Q: A phenylalanine sits among the helices of this site on a Dyadobacter DNA-binding protein of the UPF0278 family. What makes an antibody Fv suit that surface?

Target: MDQLDSFDRDIHSMTGFIENIENALALLSLDCNADPAVYAELVRNKMDYAGLLEDVKKKREAYIVSRQQNATGKATAATKKEYDRRNKAYLSTRSNYLKPGDN

Starting Fv: VH: EVQLVESGGGLIQPGGSLRLSCSASEFFSYIDQFTWVRQAPGKGLEWVSIIRPQGRTNYADSVKGRFSISRDDSRNTLYLQMNSLRAEDTAVYYCARLYISPESGFLAGALDIWGQGTMVTVSS VL: QSALTQPPSASGSPGQSVTISCTGTRSDVGGGNSISWYQQHPGKAPKLIISEGSKRPSGVPARFSGSKSGNRASLTVSGLQTEDEADYYCSSSSLLLSRVVFGTGTKVTVL

This is the structural model for those sequences.
């Protein structure tokens, strides 16, 4: 699985998580018996995933830039090292592994 | 396949401290969460702690204030710092990955990968 | 939060079916859809056998099936085999809650 596909899958999942939390919050706001602590935790989780989503989008953008620099054959060792380090920090898939910068 | 391996268990006196480590064979996805689960001899499974990718943590009431979970994504390692240990903390400690299906509309998770466990014995 | 309730034991002869119930409080999210099942042989780590109430991971025999209704779930082991003798745990976990809840456990004996 391509690293870009892995970013896109995680972004898609987080977008879905946020939407499902928003739906749950809407239902709880209509329920006079709802536990305020559950509501507060859901708000906190939504904010956490919104921040994470923004961070992953930035890392995806950095990956695209680094991949383009490698493809031109002008990438320095430092640029490749930073690219590889970023990819290692975000890669966790079932049985997949990050293909080295050849993609 | 991803593997989790716990280490750091042993024999310790009450009031002592121990730090458990859980090493992973591969990097994690950005949405994976991690847990510690313990099992006292002859007893059932008991959830201990969870850490989210964003660093937010939660603990079972029985360990809150004494245990601290952390993660180092650059090392693929999860930690459990255990302080003020008591006899009732005696258990096999497992680390496990909490996976949430991207297709799930219920946001349901499952502990799909478990380590082999490390034994902690708290005894005089 | 209290553990999910399971019968303490269940038994059957080879070839028979055994069903284990898992019931919880209404504090979990997703009801039976948030339930996963784990098999644990003596001295071994737990192994995931059912997720999301009824999904079977790759490599788990088809004789293991899950069903769900509301805040309740069931695990059925059909065509019982001697290697199915183990402890079985249900568990509830959800992204909407920052905790995992385990069932009380069921020891399955093959007669």
């Amino acid at each position: 699985m391509d690293q870009l596909d892995s970013f896109d899958r995680d972004i898609h999942s987080m977008t879905g998580f946020i939407e499902n939390i928003e739906n749950a919050l809407a239902l709880l706001s209509l329920d006079c018996n709802a536990d305020p602590a559950v509501y507060a935790e859901l708000v906190r989780n939504k904010m956490d995933y919104a921040g994470l989503l923004e961070d992953v989008k930035k890392k995806r953008e950095a990956y695209i830039v680094s991949r383009q620099q490698n493809a031109t054959g002008k990438a320095t060792a430092a640029t490749k090292k930073e690219y590889d380090r970023r990819n290692k920090a975000y890669l966790s898939t079932r049985s997949n592994y990050l293909k080295p910068g050849d993609n | 396949e991803v593997q989790l391996v716990e280490s750091g268990g042993g024999l310790i006196q009450p009031g002592g401290s121990l730090r458990l480590s859980c090493s992973a064979s591969e990097f994690f996805s950005y949405i994976d969460q991690f847990t510690w689960v313990r099992q006292a001899p002859g007893k059932g499974l008991e959830w201990v702690s969870i850490i989210r990718p964003q660093g937010r943590t939660n603990y079972a009431d029985s360990v809150k204030g004494r245990f601290s979970i952390s993660r180092d994504d650059s090392r693929n390692t999860l930690y459990l710092q255990m302080n003020s240990l008591r006899a009732e903390d005696t258990a096999v400690y497992y680390c496990a990955r909490l996976y949430i299906s991207p297709e799930s509309g219920f946001l349901a998770g499952a502990l799909d990968i478990w380590g082999q466990g490390t034994m902690v014995t708290v005894s005089s | 939060q209290s553990a999910l309730t399971q019968p303490p034991s269940a038994s059957g002869s080879p070839g028979q079916s055994v069903t284990i119930s898992c019931t919880g409080t209404r504090s979990d999210v997703g009801g039976g859809n948030s339930i996963s099942w784990y098999q644990q042989h003596p001295g071994k780590a737990p192994k995931l056998i059912i997720s999301e109430g009824s999904k079977r991971p790759s490599g788990v025999p088809a004789r293991f099936s899950g069903s769900k209704s509301g805040n309740r779930a069931s695990l059925t082991v059909s065509g019982l085999q001697t290697e199915d003798e183990a402890d079985y745990y249900c568990s509830s976990s959800s992204l909407l809650l920052s905790r995992v809840v385990f069932g009380t456990g069921t020891k399955v004996t093959v007669l």

A: Every structure here is modelled, so each effect on binding is a prediction too. That phenylalanine is F17. Target residues have no prefix, H: and L: mark the heavy and light chains, and numbering is sequential along each chain.

Q: H:S104, in CDR-H3, grazes N20. What does H:S104→R do?

A: It underperforms in silico. The arginine makes a backbone hydrogen bond to N20, and H:F106 settles against N20, I21 and L42. However, the pose shifts, H:L107 leaves N20, and L:L95 loses its backbone hydrogen bond to N45. Those losses may outweigh the gains.

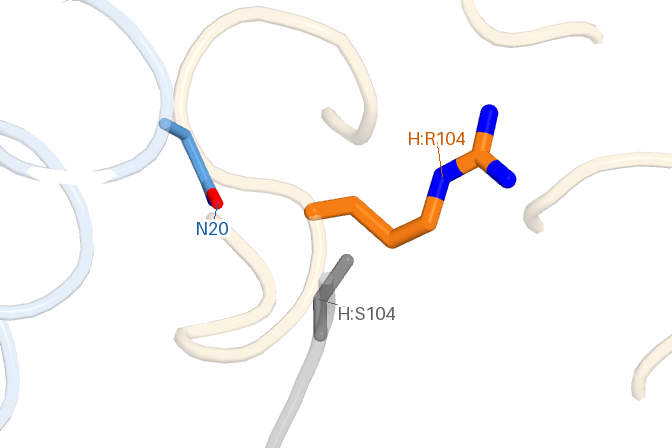
H:S104→R beside N20, with the old side chain gray, the new one orange and target residues blue. In every panel, a dashed line is a polar contact in that particular model; the description keeps to bonds found in a majority of the models.

Q: H:Y30 lies against D10, V56 and Y90, with a backbone hydrogen bond to D10. H:R52 brushes N45, and H:R97 has no steady partner. What about H:Y30→Q/H:R52→H/H:R97→E?

A: This candidate is predicted to bind more weakly, and its placement is uncertain. Losing the tyrosine's broad ring could matter, but the mutations cannot be judged separately.

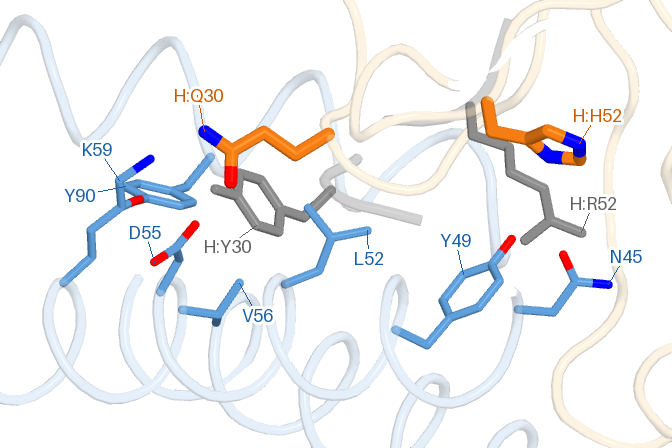
H:Y30→Q/H:R52→H, with target residues including N45, V56 and Y90.

Q: H:F27 shares a backbone hydrogen bond with S92, H:S29 skims D10 and T93, and H:I100 rests on F17. How does H:F27→Y/H:S29→T/H:I100→R fare?

A: Predicted affinity decreases sharply, and no reliable pose emerges. A charge replacing the hydrophobic partner of F17 is one possible cause.

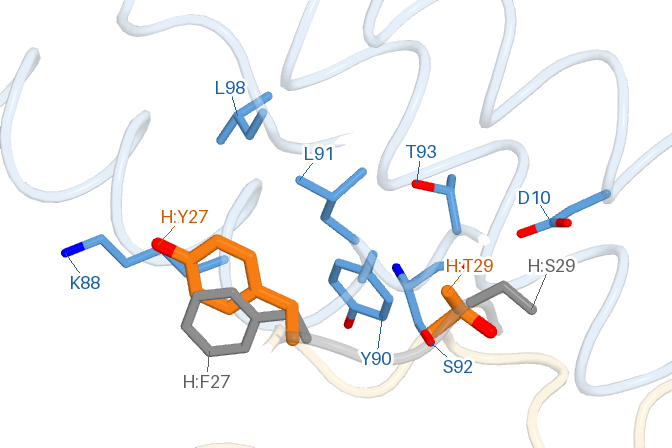
H:F27→Y/H:S29→T laid onto the earlier pose, near D10, S92 and T93.

Q: Take H:F28→L/H:R56→V/L:L95→F. H:F28 just reaches S92. H:R56 forms a salt bridge with D48 while lying against the like-charged R44. L:L95 contacts F17 and Y49, and its backbone bonds to N45.

A: The modelled interaction gets much weaker, with no trustworthy arrangement to inspect. Valine cannot keep the salt bridge, and phenylalanine may crowd the target's rings, though neither effect is isolated.

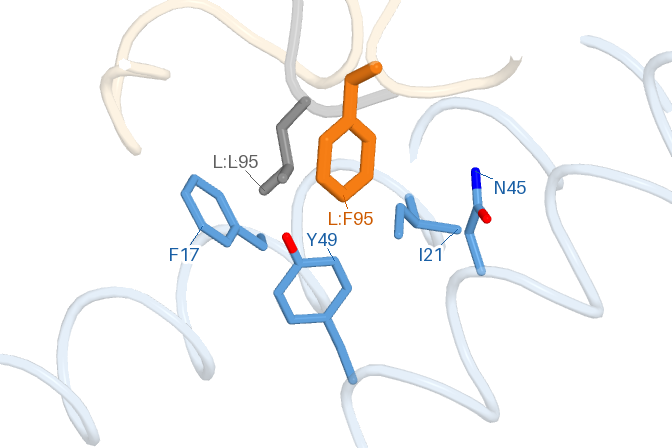
L:L95→F amid F17, I21, N45 and Y49.

Q: And L:L95→I alone, at that same CDR-L3 contact with F17 and Y49?

A: Predicted binding is about the same, so the working design keeps leucine. Despite a shifted pose, isoleucine retains both ring contacts and the backbone bond to N45. An aliphatic side chain of this size seems sufficient.

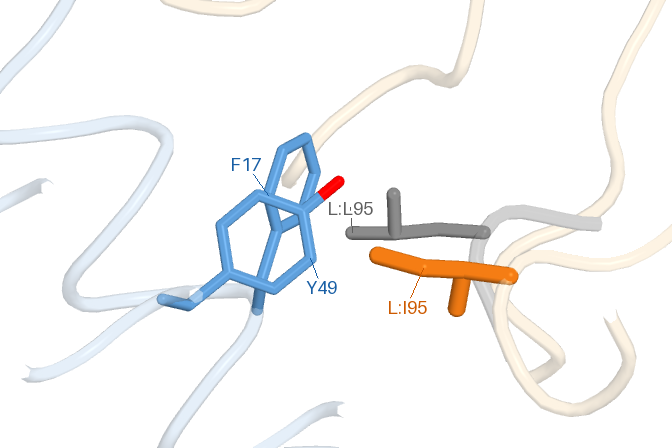
L:L95→I next to F17 and Y49.

Q: H:P102 in CDR-H3 makes only glancing contact with S13. What follows from H:P102→K?

A: It is predicted to impair binding severely, and the pose becomes uncertain. Proline restricts the backbone, so its value may lie in shaping the loop.

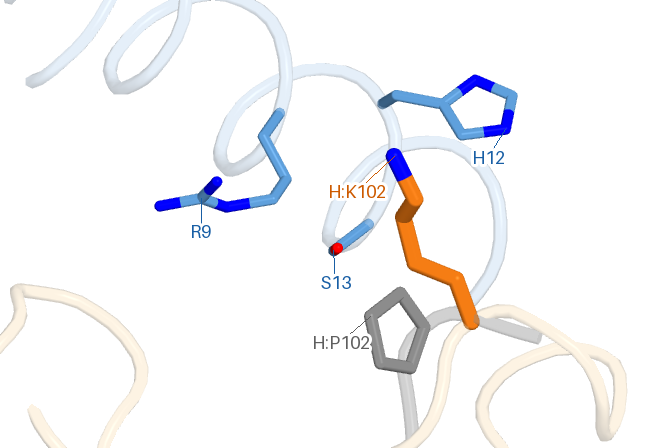
H:P102→K near R9, H12 and S13.

Q: H:R56 in CDR-H2 sits between an attractive D48 and a repulsive R44. What happens with H:R56→S?

A: The candidate underperforms in silico and has no dependable pose. Serine, like valine, cannot supply the salt bridge, which is probably worth more than relief from R44.

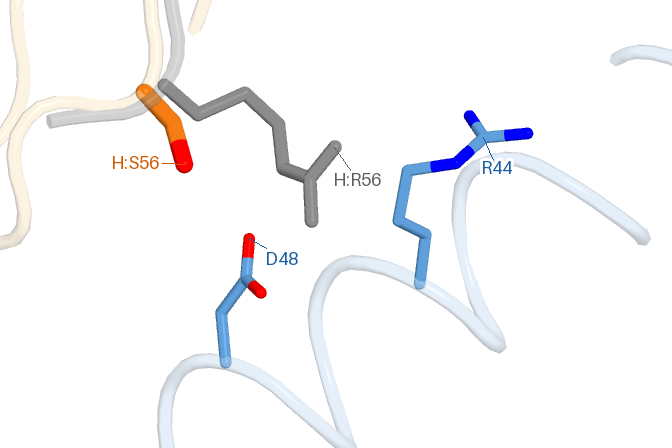
H:R56→S laid onto the earlier pose, beside R44 and D48.

Q: H:I31 touches D10, M14 and F17, while H:Q54 touches D48 and L52. L:L96 leans on L42 and has a backbone hydrogen bond to N45. What of H:I31→V/H:Q54→R/L:L96→D?

A: Predicted affinity increases, and this becomes the working design. H:V31 keeps the old contacts and adds S13. H:R54 adds G51 and a salt bridge to D55, while L:D96 adds contact with E41. As the pose shifts, H:E103 hydrogen-bonds to H12 and L:R26 pairs with D31, though L:L95 loses its bond to N45. The new charge pairs plausibly help, but the credit belongs to the whole set.

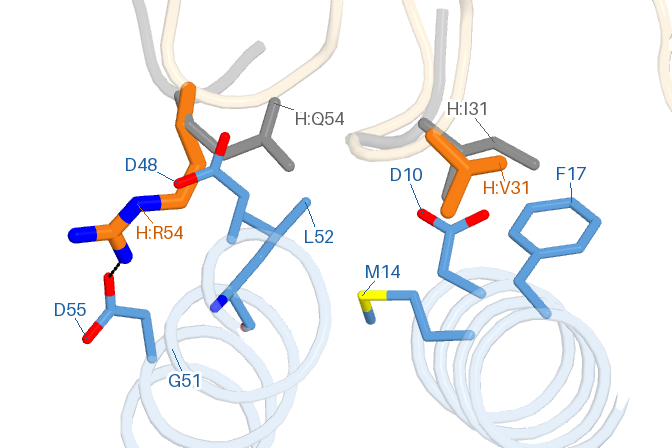
H:I31→V/H:Q54→R, with target residues including M14, F17, L52 and D55.

Q: In CDR-H2, H:P53 now nestles against Y49 and L52. How does H:P53→V compare?

A: It outperforms the working design in silico and is carried forward. Valine has the same partners in a shifted pose, so the contacts alone do not explain the gain. A freer backbone may let it sit better on this hydrophobic patch.

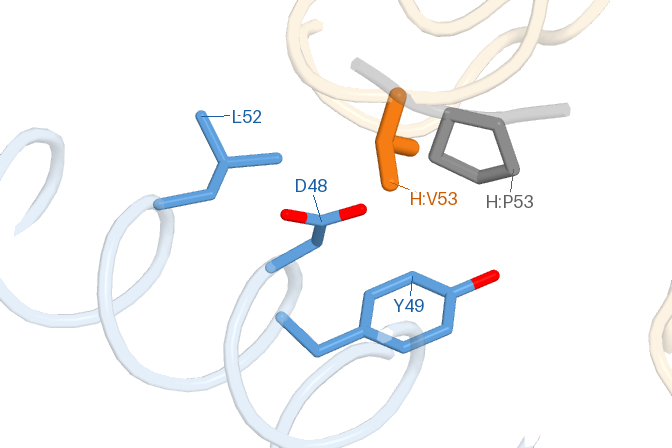
H:P53→V beside D48, Y49 and L52.

Q: H:S29 in CDR-H1 only brushes D10. What does H:S29→E bring?

A: It is predicted to bind far more weakly. The pose moves, and the glutamate lies close to D10, so repulsion between the acids is the likely cause.

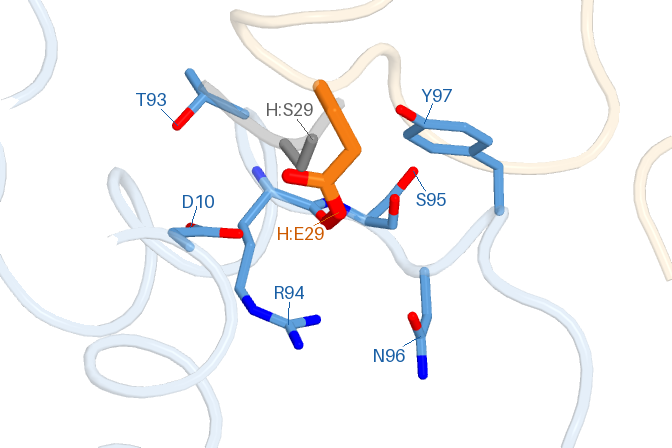
H:S29→E near D10 and the stretch from T93 to Y97.

Q: H:R52 now forms a salt bridge with E41 and a hydrogen bond with N45. What about H:R52→E?

A: The modelled interaction weakens greatly. Both bonds disappear, leaving slight contact with N45. In the shifted pose, L:D96 sits near the like-charged E41 and H:L107 leaves L42. H:S104 gains a backbone bond to N20 and H:F106 reaches A24, but these apparently cannot make up for losing the positive charge beside E41.

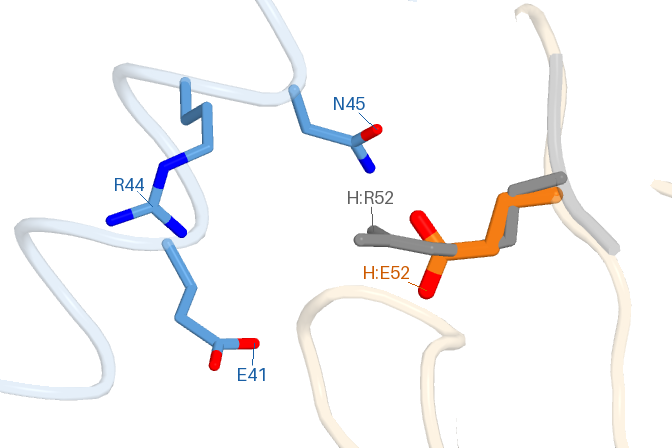
H:R52→E with E41, R44 and N45.

Q: And H:R52→K, starting from those same bonds to E41 and N45?

A: This mutation is predicted to improve binding and joins the working design. Lysine keeps both bonds, and as the pose adjusts, H:R56 also bonds to E41 and N45. The slimmer cation may leave room for its neighbor.

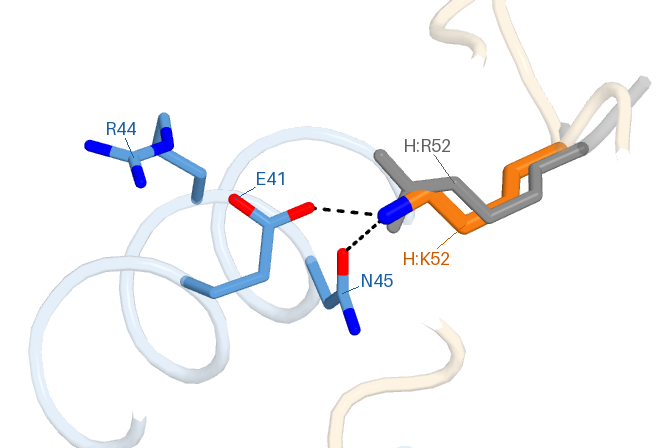
H:R52→K with E41, R44 and N45.

Q: H:F106 in CDR-H3 is marginally in contact with N20. What is the effect of H:F106→W?

A: Predicted affinity is essentially unchanged, and phenylalanine stays. The pose shifts, but tryptophan also only skims N20, so the larger ring seems to find little to cover.

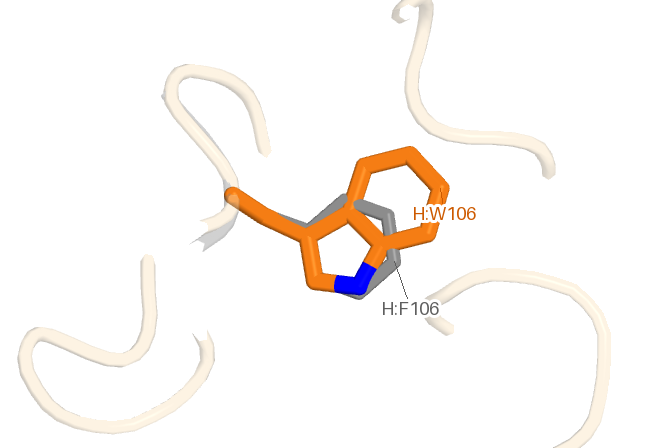
H:F106→W, with no target residue close enough to be drawn.

Q: Consider H:S104→G/H:G105→R/H:F106→W. H:S104 now lacks a steady contact, and the other two graze N20.

A: It performs about equally in silico and is not adopted. H:G104 and H:W106 make backbone hydrogen bonds to N20, while H:R105 brushes N20 and N23. With the shift, H:P102 loses its own backbone bond to N20 and H:V31 leaves S13. The gains and losses may cancel.

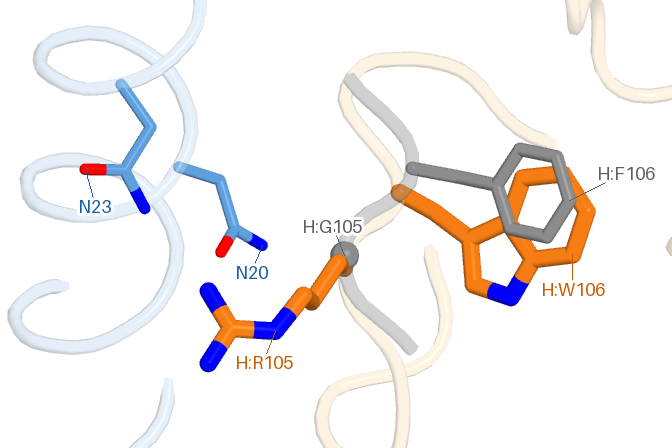
H:G105→R/H:F106→W near N20 and N23.

Q: H:P102 now rests on S13 and F17, its backbone bonded to N20. How does H:P102→W do?

A: Predicted affinity decreases. Tryptophan keeps those contacts and adds H12 and G16. In the altered pose, H:L107 trades A24 for F17 and L:R26 pairs with D31, but H:E103 loses its bond to H12 and H:V31 leaves S13. As with lysine, replacing the compact, rigid proline may unsettle the loop.

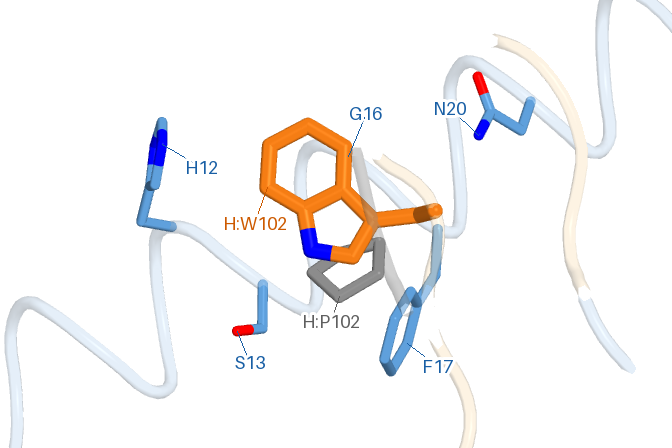
H:P102→W with the old binder laid onto the new pose, near H12, S13, G16, F17 and N20.

Q: H:I100 in CDR-H3 sits against F17. What does H:I100→L change?

A: The modelled interaction is about as strong, so isoleucine remains. Leucine still meets F17. The pose shifts, bringing H:R56 against D48 and H:P102 against G16, while H:Q33 loses its hydrogen bond to Y49. Either aliphatic shape appears to suit the ring.

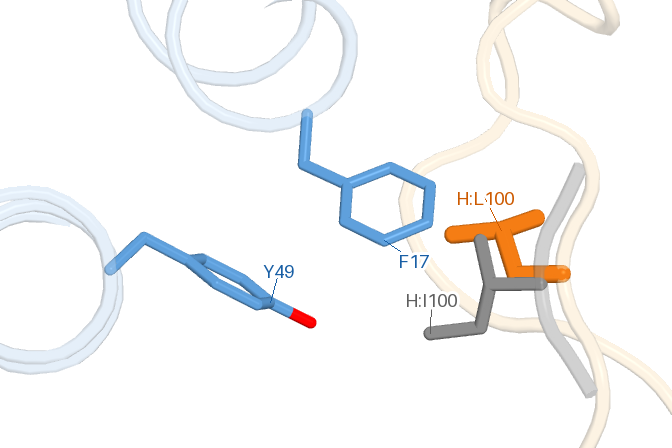
H:I100→L beside F17 and Y49.

Q: Which design comes out best overall?

A: The one carrying H:I31→V/H:R52→K/H:P53→V/H:Q54→R/L:L96→D. It is predicted to bind far more tightly than the starting Fv, and its interface is modelled with confidence.

Final Fv: VH: EVQLVESGGGLIQPGGSLRLSCSASEFFSYVDQFTWVRQAPGKGLEWVSIIKVRGRTNYADSVKGRFSISRDDSRNTLYLQMNSLRAEDTAVYYCARLYISPESGFLAGALDIWGQGTMVTVSS VL: QSALTQPPSASGSPGQSVTISCTGTRSDVGGGNSISWYQQHPGKAPKLIISEGSKRPSGVPARFSGSKSGNRASLTVSGLQTEDEADYYCSSSSLDLSRVVFGTGTKVTVL

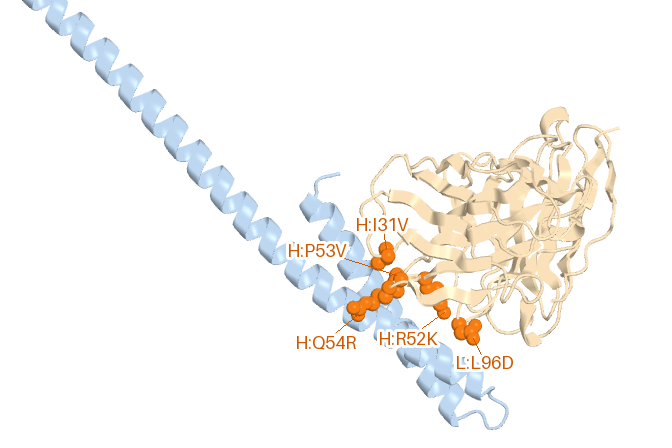
The whole final complex, with the target pale blue, the binder pale orange and side chains that differ from the start as orange spheres.

Q: What does this target want from a binder?

A: The predictions favor compact hydrophobic side chains around F17, supplied by H:V31, H:I100 and H:P102, and a valine at H:53 against Y49 and L52. On either flank, the ring of H:Y30 spans F7, L52, V56 and K59, while H:L107 covers I21, A24 and L42.

They also favor positive CDR-H2 residues facing the target's acids: H:K52 at E41, H:R54 at D55, and H:R56 at E41 and D48. Hydrogen bonds from H:Q33 to Y49, H:E103 to H12 and the L:D96 backbone to N45 complete the interface.

They disfavor acids at H:29 and H:52, giving up the arginine at H:56, long or bulky replacements for H:P102, and arginine at H:104. Extra bulk at H:106 brings no predicted gain, and a new contact is best weighed against whatever it displaces.